Mutating a helical minibinder against CutA

The surface covered by the binder lay across two helices of the target and the loops that follow them, where leucine, isoleucine and alanine side chains sit among glutamines, serines and arginines. The target was the divalent-cation tolerance protein CutA from Synechococcales, and the binder had 66 residues. All structures were computed models, and every binding outcome was a prediction drawn from them, not a measurement.

Target sequence: MPMSTDLSLVLTTEADQSKAEALAEQLITGRLAACVTLMPVQSCYRWQGEIERSQEVQLIIKTSPQRLEQLLASLEAIHSYDTPEILHLAARAGAAYGAWALDALSSDDSSSDPAERPGSEHQAG

Starting binder: GERERQMEITRDDIDFNRRAIALTEREIAEAAAAGDVRAERKYRRRLTKLQDLLQEAIEKYERLLQ

In silico complex, binder last:
Amino acid sequence: MPMSTDLSLVLTTEADQSKAEALAEQLITGRLAACVTLMPVQSCYRWQGEIERSQEVQLIIKTSPQRLEQLLASLEAIHSYDTPEILHLAARAGAAYGAWALDALSSDDSSSDPAERPGSEHQAG
Amino acid sequence: GERERQMEITRDDIDFNRRAIALTEREIAEAAAAGDVRAERKYRRRLTKLQDLLQEAIEKYERLLQ
């Protein structure tokens, strides 16, 4: 159905909210992500023969398939962990959300124009 | 078309890497001033990775101009 848009989701974790917010801001500012969802989580995993529990922040990064390669390389370079958990998934977005996401990734001047004058054009609903 | 879309993405990648490099250089200077040898070493490794990514992005952009 041509009513959906392909996106890529990338999952990674950071140690705390401050680090997760800093990473999200860099990715959005750099147009590597349209949106980043932050979610406090507890991770449970085996480490050195023991089961460990850690408080972390899960990032769910929404981007386009066309930007995925650059996003993964950038995450590997700037992530605070030496061996970060990085998972990526193909996703199909509903048309309206997908269109918004692709527009947010665009550096098209029209998408970044402010409301030009009070009163008439570019009124937000 | 597709060529213009790829140029836009690659230009954004160049800009991202330049910003990340500038931030990392500041972090190196701060770590050095604090005498934090471990942090300084970490940030210098990051700087090298980012410089490589920037060079790759610039080369890609040049190929797209052809």

The binder's first helix ran past target Q26 to L32 and Q66 to S74, also reaching S106 and S107. Its second helix faced target A73, A77 and I78. Each step mutated the baseline, meaning the best design so far, and was compared with it.

Step 1 made I9->D + K60->Q. Binder I9, in the first helix, rested against target Q66 and R67, while K60, in the second, grazed target Q70. Placed in the baseline, the pair left predicted binding about where it was, and was not kept. D9 still touched target R67, and Q60 made no lasting contact. The salt bridge to target R67 passed from binder D12 to D13, and D12 hydrogen-bonded to target S107, so the polar contacts may simply have been traded.

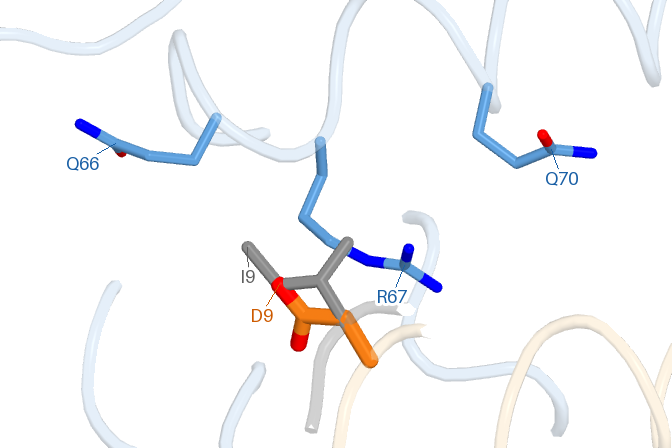
I9->D beside target Q66, R67 and Q70, with the old side chain gray, the new one orange and target residues blue. These views use one predicted model apiece and draw its polar contacts as dashes; a bond that most other predictions lack is treated as absent in the text.

Step 2 made L50->K + L53->M in the second helix, where L50 lay against target A77 and I78 and L53 against target A73. Taken together, these appeared to disfavor predicted binding strongly, and were dropped. The variant could not be placed reliably on the target. A charged lysine plausibly suited this nonpolar patch poorly, although the methionine may have contributed.

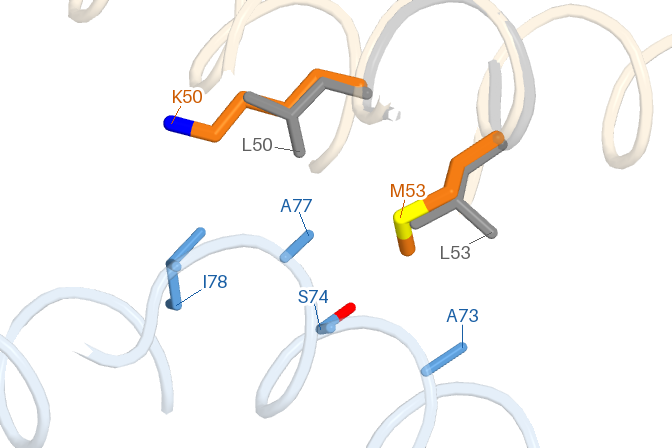
L50->K and L53->M with target A73, S74, A77 and I78.

Step 3 made A20->V + L23->F + R46->E + L53->E. Binder A20 and L23 brushed target Q26, R46 lay on target I78 and hydrogen-bonded to its backbone, and L53 covered target A73. The variant was predicted to be sharply affinity-lowering and was discarded. No dependable complex emerged. Carboxylates facing nonpolar side chains were a likely burden, but no single mutation could be blamed.

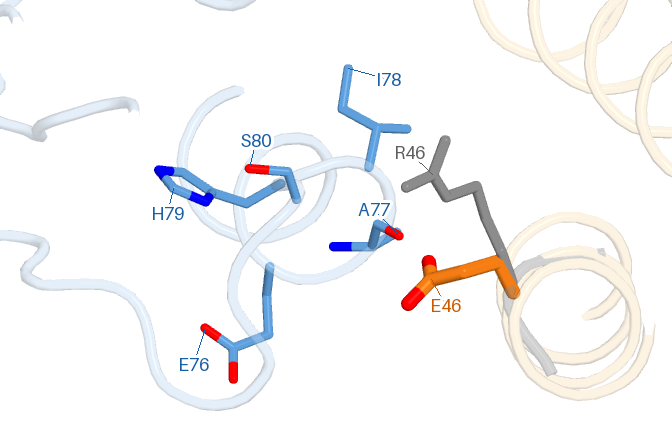
R46->E overlaid on the baseline pose, near target E76 to S80.

Step 4 made R46->W alone, replacing the arginine that met both the side chain and backbone of target I78. The predicted effect on binding was very unfavorable, and the baseline stood. The model settled on no convincing arrangement. A broad, rigid indole may not have fitted where a slender, flexible chain had lain.

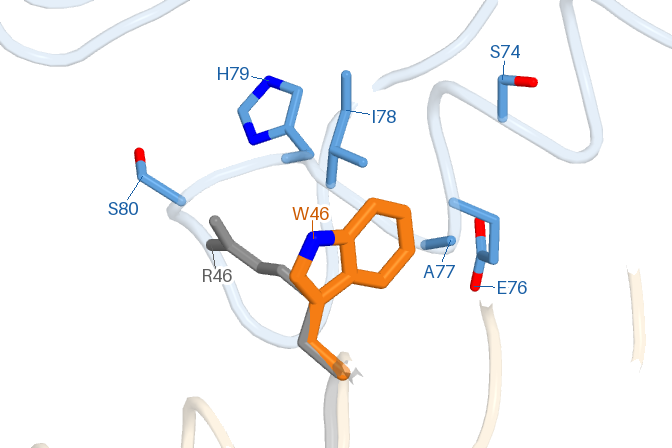
R46->W overlaid on the baseline pose, near target S74 and E76 to S80.

Step 5 made E8->D + A20->K in the first helix. E8 hydrogen-bonded to target S106 and S107, and A20 lightly touched target Q26. In the baseline, the pair shifted predicted binding far downward and was rejected. The binder's position became uncertain. The shorter aspartate may have fallen short of the serines, or the lysine may have been poorly accommodated.

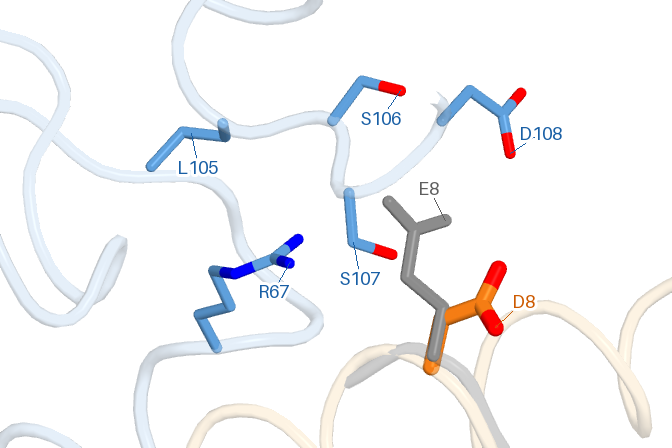
E8->D with target R67 and L105 to D108.

Step 6 made Q6->N + I9->M + L23->M + L50->N. Binder Q6 had no regular partner, I9 met target Q66 and R67, L23 skimmed target Q26, and L50 covered target A77 and I78. As a group, these appeared to disfavor modelled binding heavily, and none was kept. There was no trustworthy complex to inspect. As in step 2, a polar residue at position 50 was a reasonable suspect.

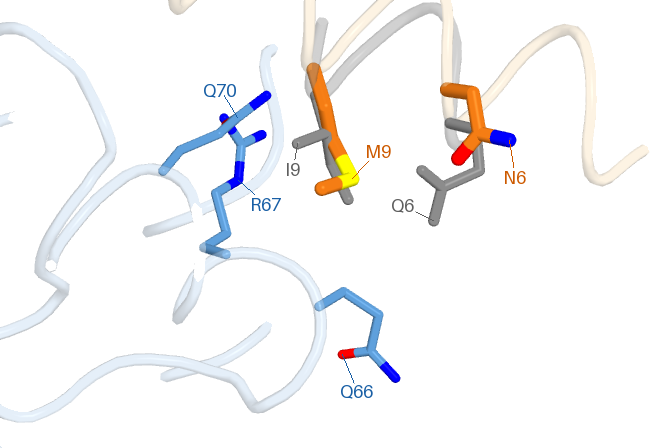
I9->M and Q6->N near target Q66, R67 and Q70.

Step 7 made L50->W + L53->Y, exchanging the leucines over target A73, A77 and I78 for aromatics. This variant was computed to be strongly affinity-lowering and was set aside. It too lacked a credible bound position. Since both replacements offered ample nonpolar surface, size or shape seemed the likelier problem where the helices approached closely.

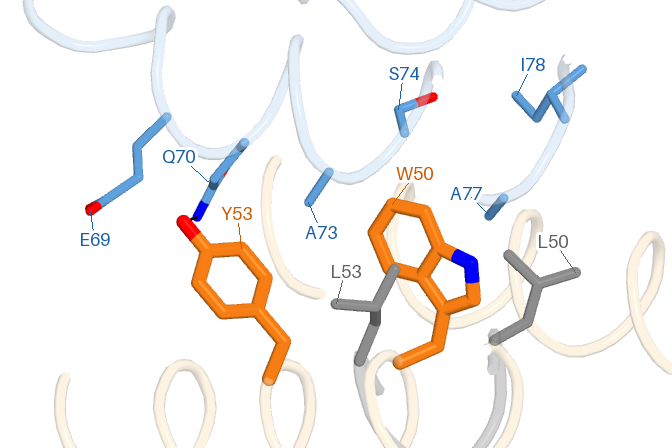
L50->W and L53->Y with target Q70, A73, S74, A77 and I78.

Step 8 made D13->F in the first helix, where the aspartate lay against target Q70. The predicted effect on binding was favorable, and the variant became the baseline. F13 kept that contact and reached target L32, although binder D12 lost its salt bridge to target R67. The ring probably covered nonpolar surface that a short, charged side chain could not use.

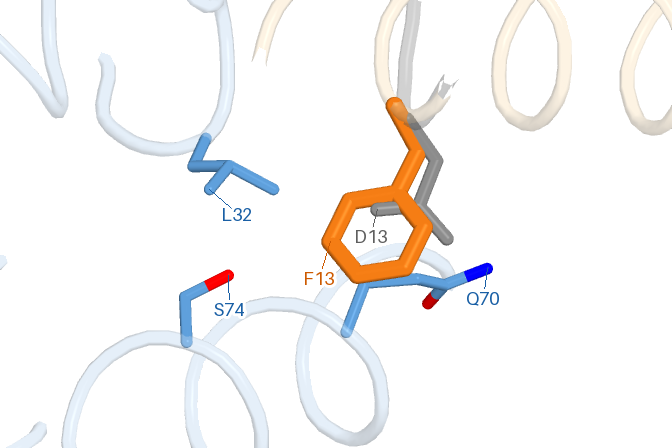
D13->F with target L32, Q70 and S74.

Step 9 made A20->Q, lengthening a side chain that only just reached target Q26. Placed in the new baseline, it left predicted binding essentially unchanged and was not adopted. Q20 hydrogen-bonded to target Q26 and touched target I78, while binder L23 lost contact with target Q26. An exposed hydrogen bond competes with water, which may explain the lack of gain.

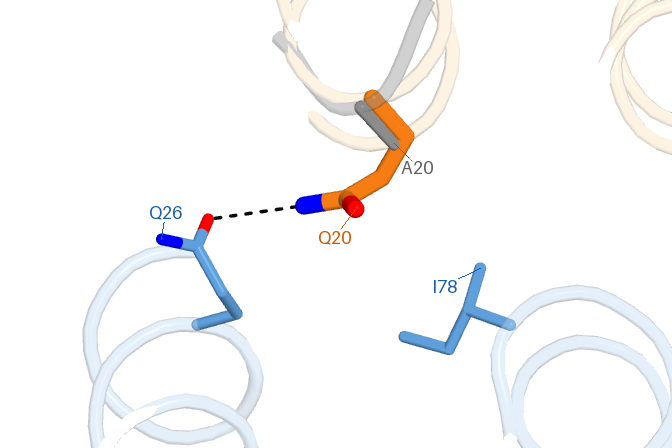
A20->Q with target Q26 and I78.

Step 10 made K49->W + K60->H in the second helix. K49 lay along target A77, and K60 grazed target Q70. Together they appeared to disfavor predicted binding greatly, and were dropped. W49 touched target E76 and A77, while H60 had no steady partner. Binder R46 gained hydrogen bonds to the backbone of target A77 and H79, and the D12 bridge to target R67 returned, but F13 lost target L32. That nonpolar contact may have outweighed the gains, though the contacts did not clearly account for so large a fall.

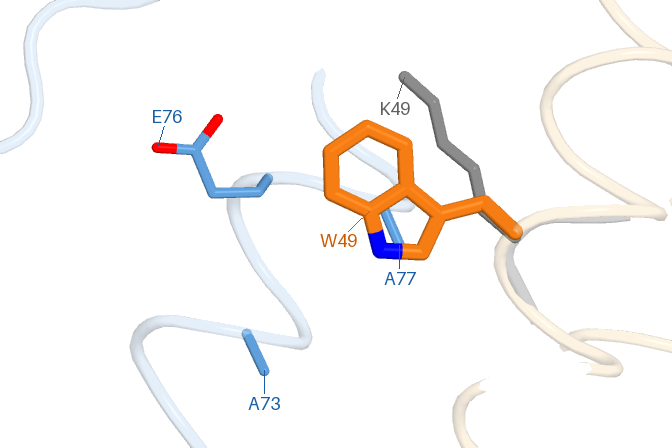
K49->W with target A73, E76 and A77.

Step 11 made N17->Y + A57->M, one in each helix, at positions with no consistent target contact. The variant was predicted to be affinity-enhancing and became the baseline. Y17 lay on target S74 and hydrogen-bonded to it and to target Q70, which M57 also touched. Binder F13 now reached target R67 and L71, and D12 again bridged to target R67, although F16 lost target G30 and S74 and I9 lost target Q66. The longer side chains probably filled unused space around target Q70, but their shares could not be separated.

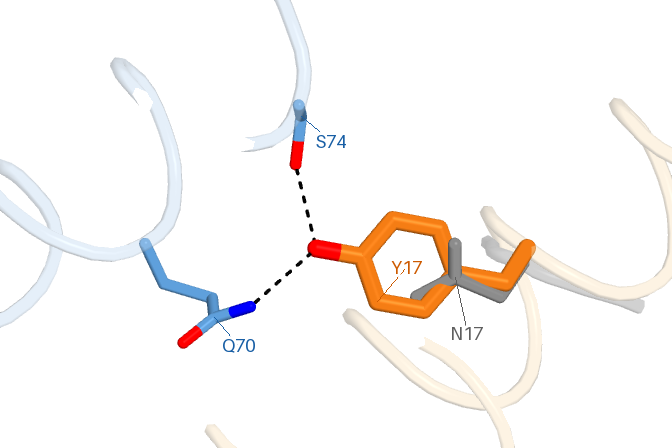
N17->Y with target Q70 and S74.

Step 12 made F16->M + L50->R. Binder F16 sat among target Q26, L27, L32 and I78, and L50 also met target I78. The predicted effect on binding was severely unfavorable, so both residues stayed. The modelled complex was too uncertain to read. Losing the ring and adding a charge could each have disrupted this largely nonpolar cluster.

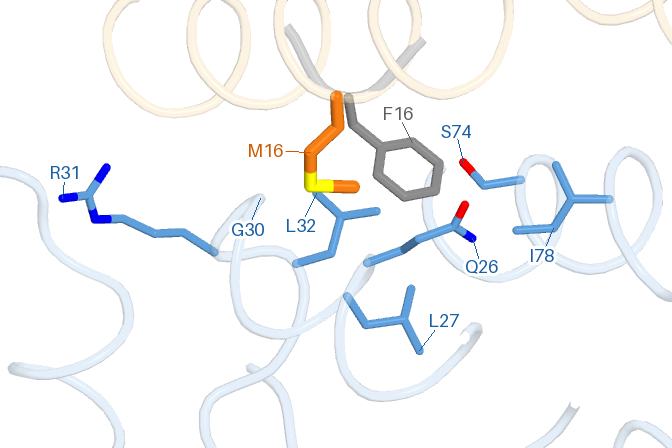
F16->M overlaid on the baseline pose, with target Q26, L27, G30, L32 and I78.

Step 13 made F13->V + R46->M. F13 contacted target L32, R67, Q70 and L71, and R46 still held the side chain and backbone of target I78. In the baseline, the pair shifted predicted binding steeply downward and was rejected. V13 reached only target Q70, and M46 touched target I78 without the hydrogen bond. Binder Y17 also lost its bond to target Q70, and L53 left target A73. In light of step 8, valine was probably too small to replace the ring.

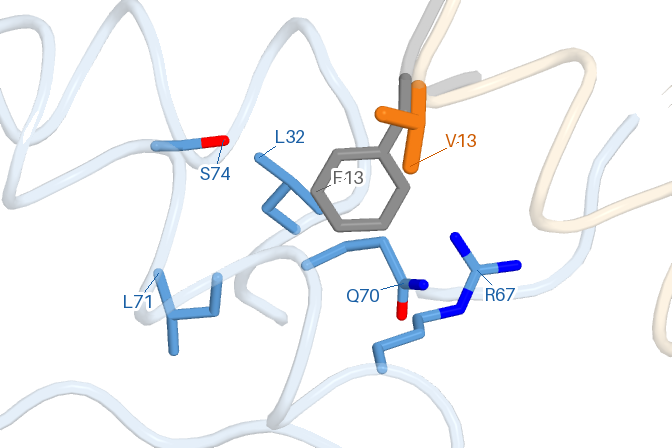
F13->V with target L32, R67, Q70, L71 and S74.

Step 14 made R5->E + A20->Q + K42->H + R46->M. Binder R5 and A20 had no stable contacts in this baseline, while K42 and R46 hydrogen-bonded to the backbone of target S80 and I78, respectively. Taken together, the mutations appeared to favor predicted binding, and all were carried forward. E5 brushed target Q66, Q20 hydrogen-bonded to target Q26, H42 skimmed target H79 and S80, and M46 lay on target I78. Binder D12 gained a salt bridge to target R31. No mutation could take sole credit, but the backbone bonds were apparently dispensable, which pointed further to V13 as the problem in step 13.

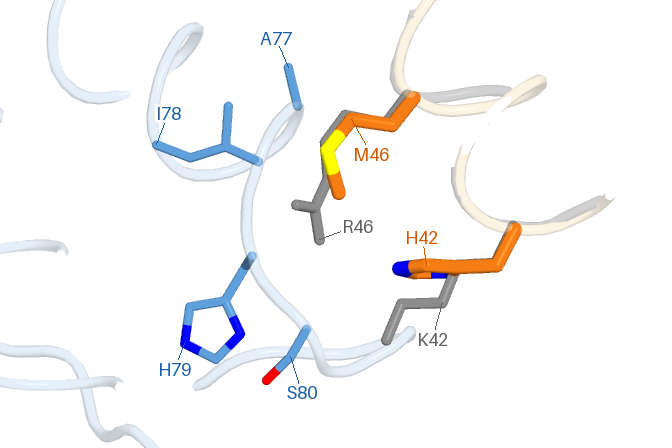
R46->M and K42->H with target A77, I78, H79 and S80.

Step 15 made F13->T + M46->R + T48->S + M57->A. F13 spanned target L32, R67, Q70 and L71, M46 met target I78, M57 met target Q70, and T48 had no regular contact. The variant was predicted to be strongly affinity-lowering and was discarded. The binder shifted, with T13 touching only target Q70 and neither S48 nor A57 engaging. R46 regained its backbone bond and binder E8 and D12 added bonds to target S107, but D12 lost target R31, F16 lost target L27, and Y17 lost its bond to target Q70. The new polar contacts apparently could not replace the lost packing.

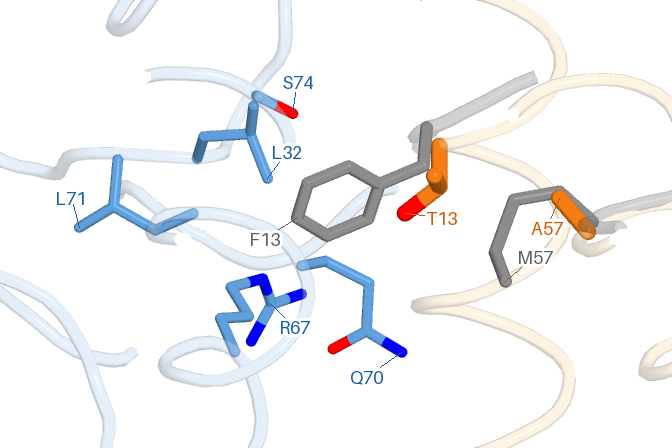
F13->T and M57->A with target L32, R67, Q70, L71 and S74.

Step 16 made E8->N + L53->V, shortening the residues that hydrogen-bonded to target S107 and covered target A73. The computed effect on binding was highly unfavorable, and the baseline held. N8 only grazed target S107, and V53 no longer reached the target consistently. Both seemed too short, though either loss might have dominated.

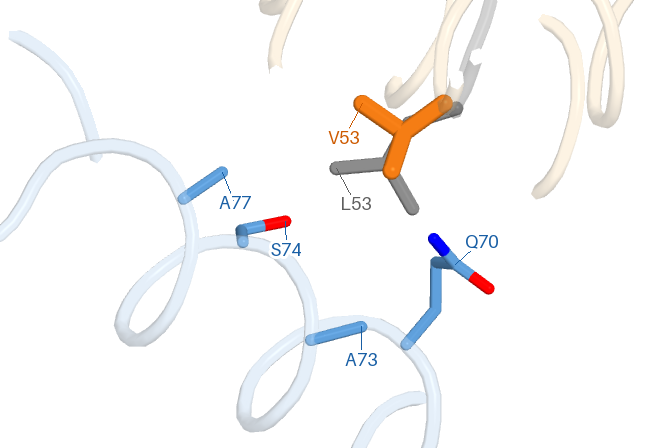
L53->V with target Q70, A73, S74 and A77.

Step 17 made Q6->E + F13->D + Y17->N + M46->R. Binder Q6 brushed target Q66, F13 lay between target L32 and the R67 to L71 stretch, Y17 bonded to target Q70 and S74, and M46 met target I78. Placed in the baseline, the set greatly weakened predicted binding and was dropped. No reliable complex formed in the model. Removing both rings was the likely cause, although the starting binder had carried D13, N17 and R46, so the surrounding mutations may also have mattered.

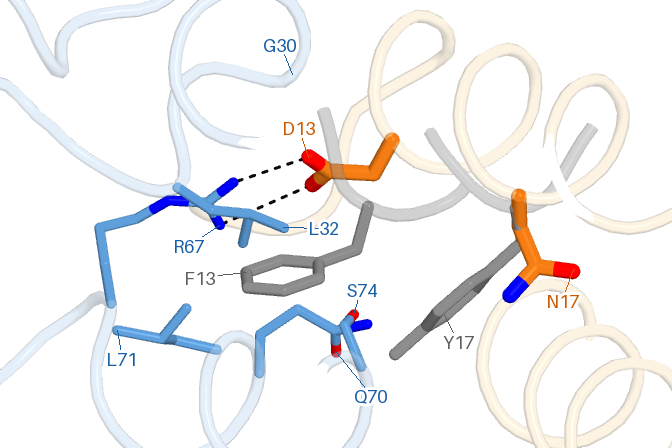
F13->D and Y17->N with target L32, R67, Q70, L71 and S74.

Step 18 made I9->L, replacing the isoleucine against target R67 with its isomer. Taken on its own, it appeared to disfavor predicted binding and was not kept. L9 touched both target Q66 and R67, so the contacts did not explain the decline.

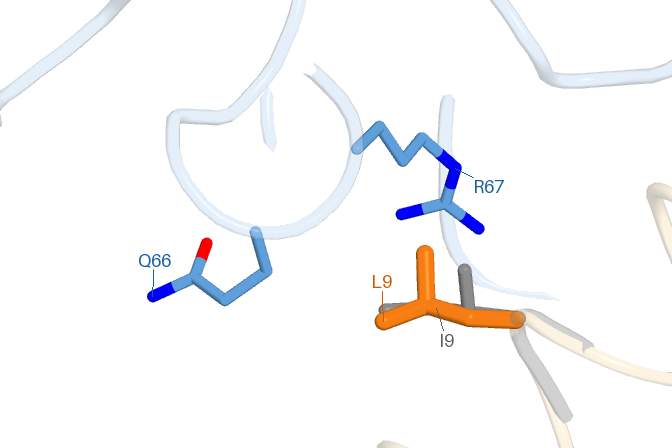
I9->L with target Q66 and R67.

The best design overall was that of step 14, carrying R5->E + D13->F + N17->Y + A20->Q + K42->H + R46->M + A57->M. Its interface was modelled with confidence, and its predicted binding was far better than that of the start.

Final binder: GEREEQMEITRDFIDFYRRQIALTEREIAEAAAAGDVRAERHYRRMLTKLQDLLQEMIEKYERLLQ

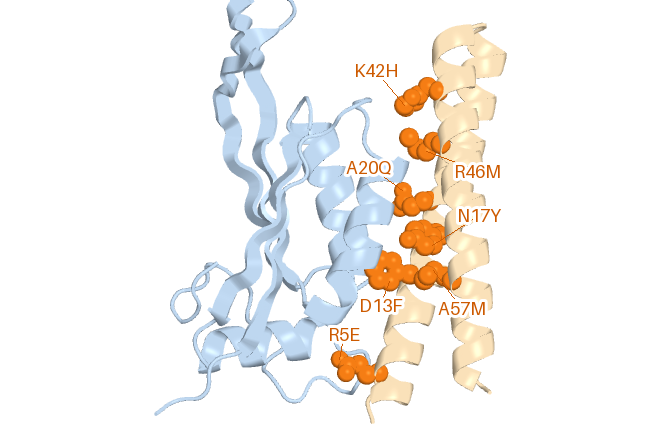
The final complex, with the target pale blue, the binder pale orange and side chains that differ from the start as orange spheres.

The predictions favored an aromatic core on the binder's first helix. The clearest case was F13, against target L32, R67, Q70 and L71. Beside it, F16 covered target L27, L32 and I78, and Y17 offered a hydroxyl to target Q70 and S74. On the second helix they favored medium-sized nonpolar side chains: M46 and L50 on target I78, L53 on target A73, and M57 on target Q70. Around this core, the favored design had E8 reaching target S107, I9 on target R67, D12 paired with target R31, Q20 bonded to target Q26, and K49 along target A77.

The predictions argued against small side chains at binder position 13, tryptophan at 46, and leucine at 9. Less certainly, because these came in combination, they disfavored polar or charged residues at 50, bulky aromatics at 49, 50 and 53, loss of the ring at 16, and shorter side chains at 8 and 53. Added hydrogen bonds alone were a poor guide, and the favored designs were those that kept the nonpolar surface around target L32 and I78 covered.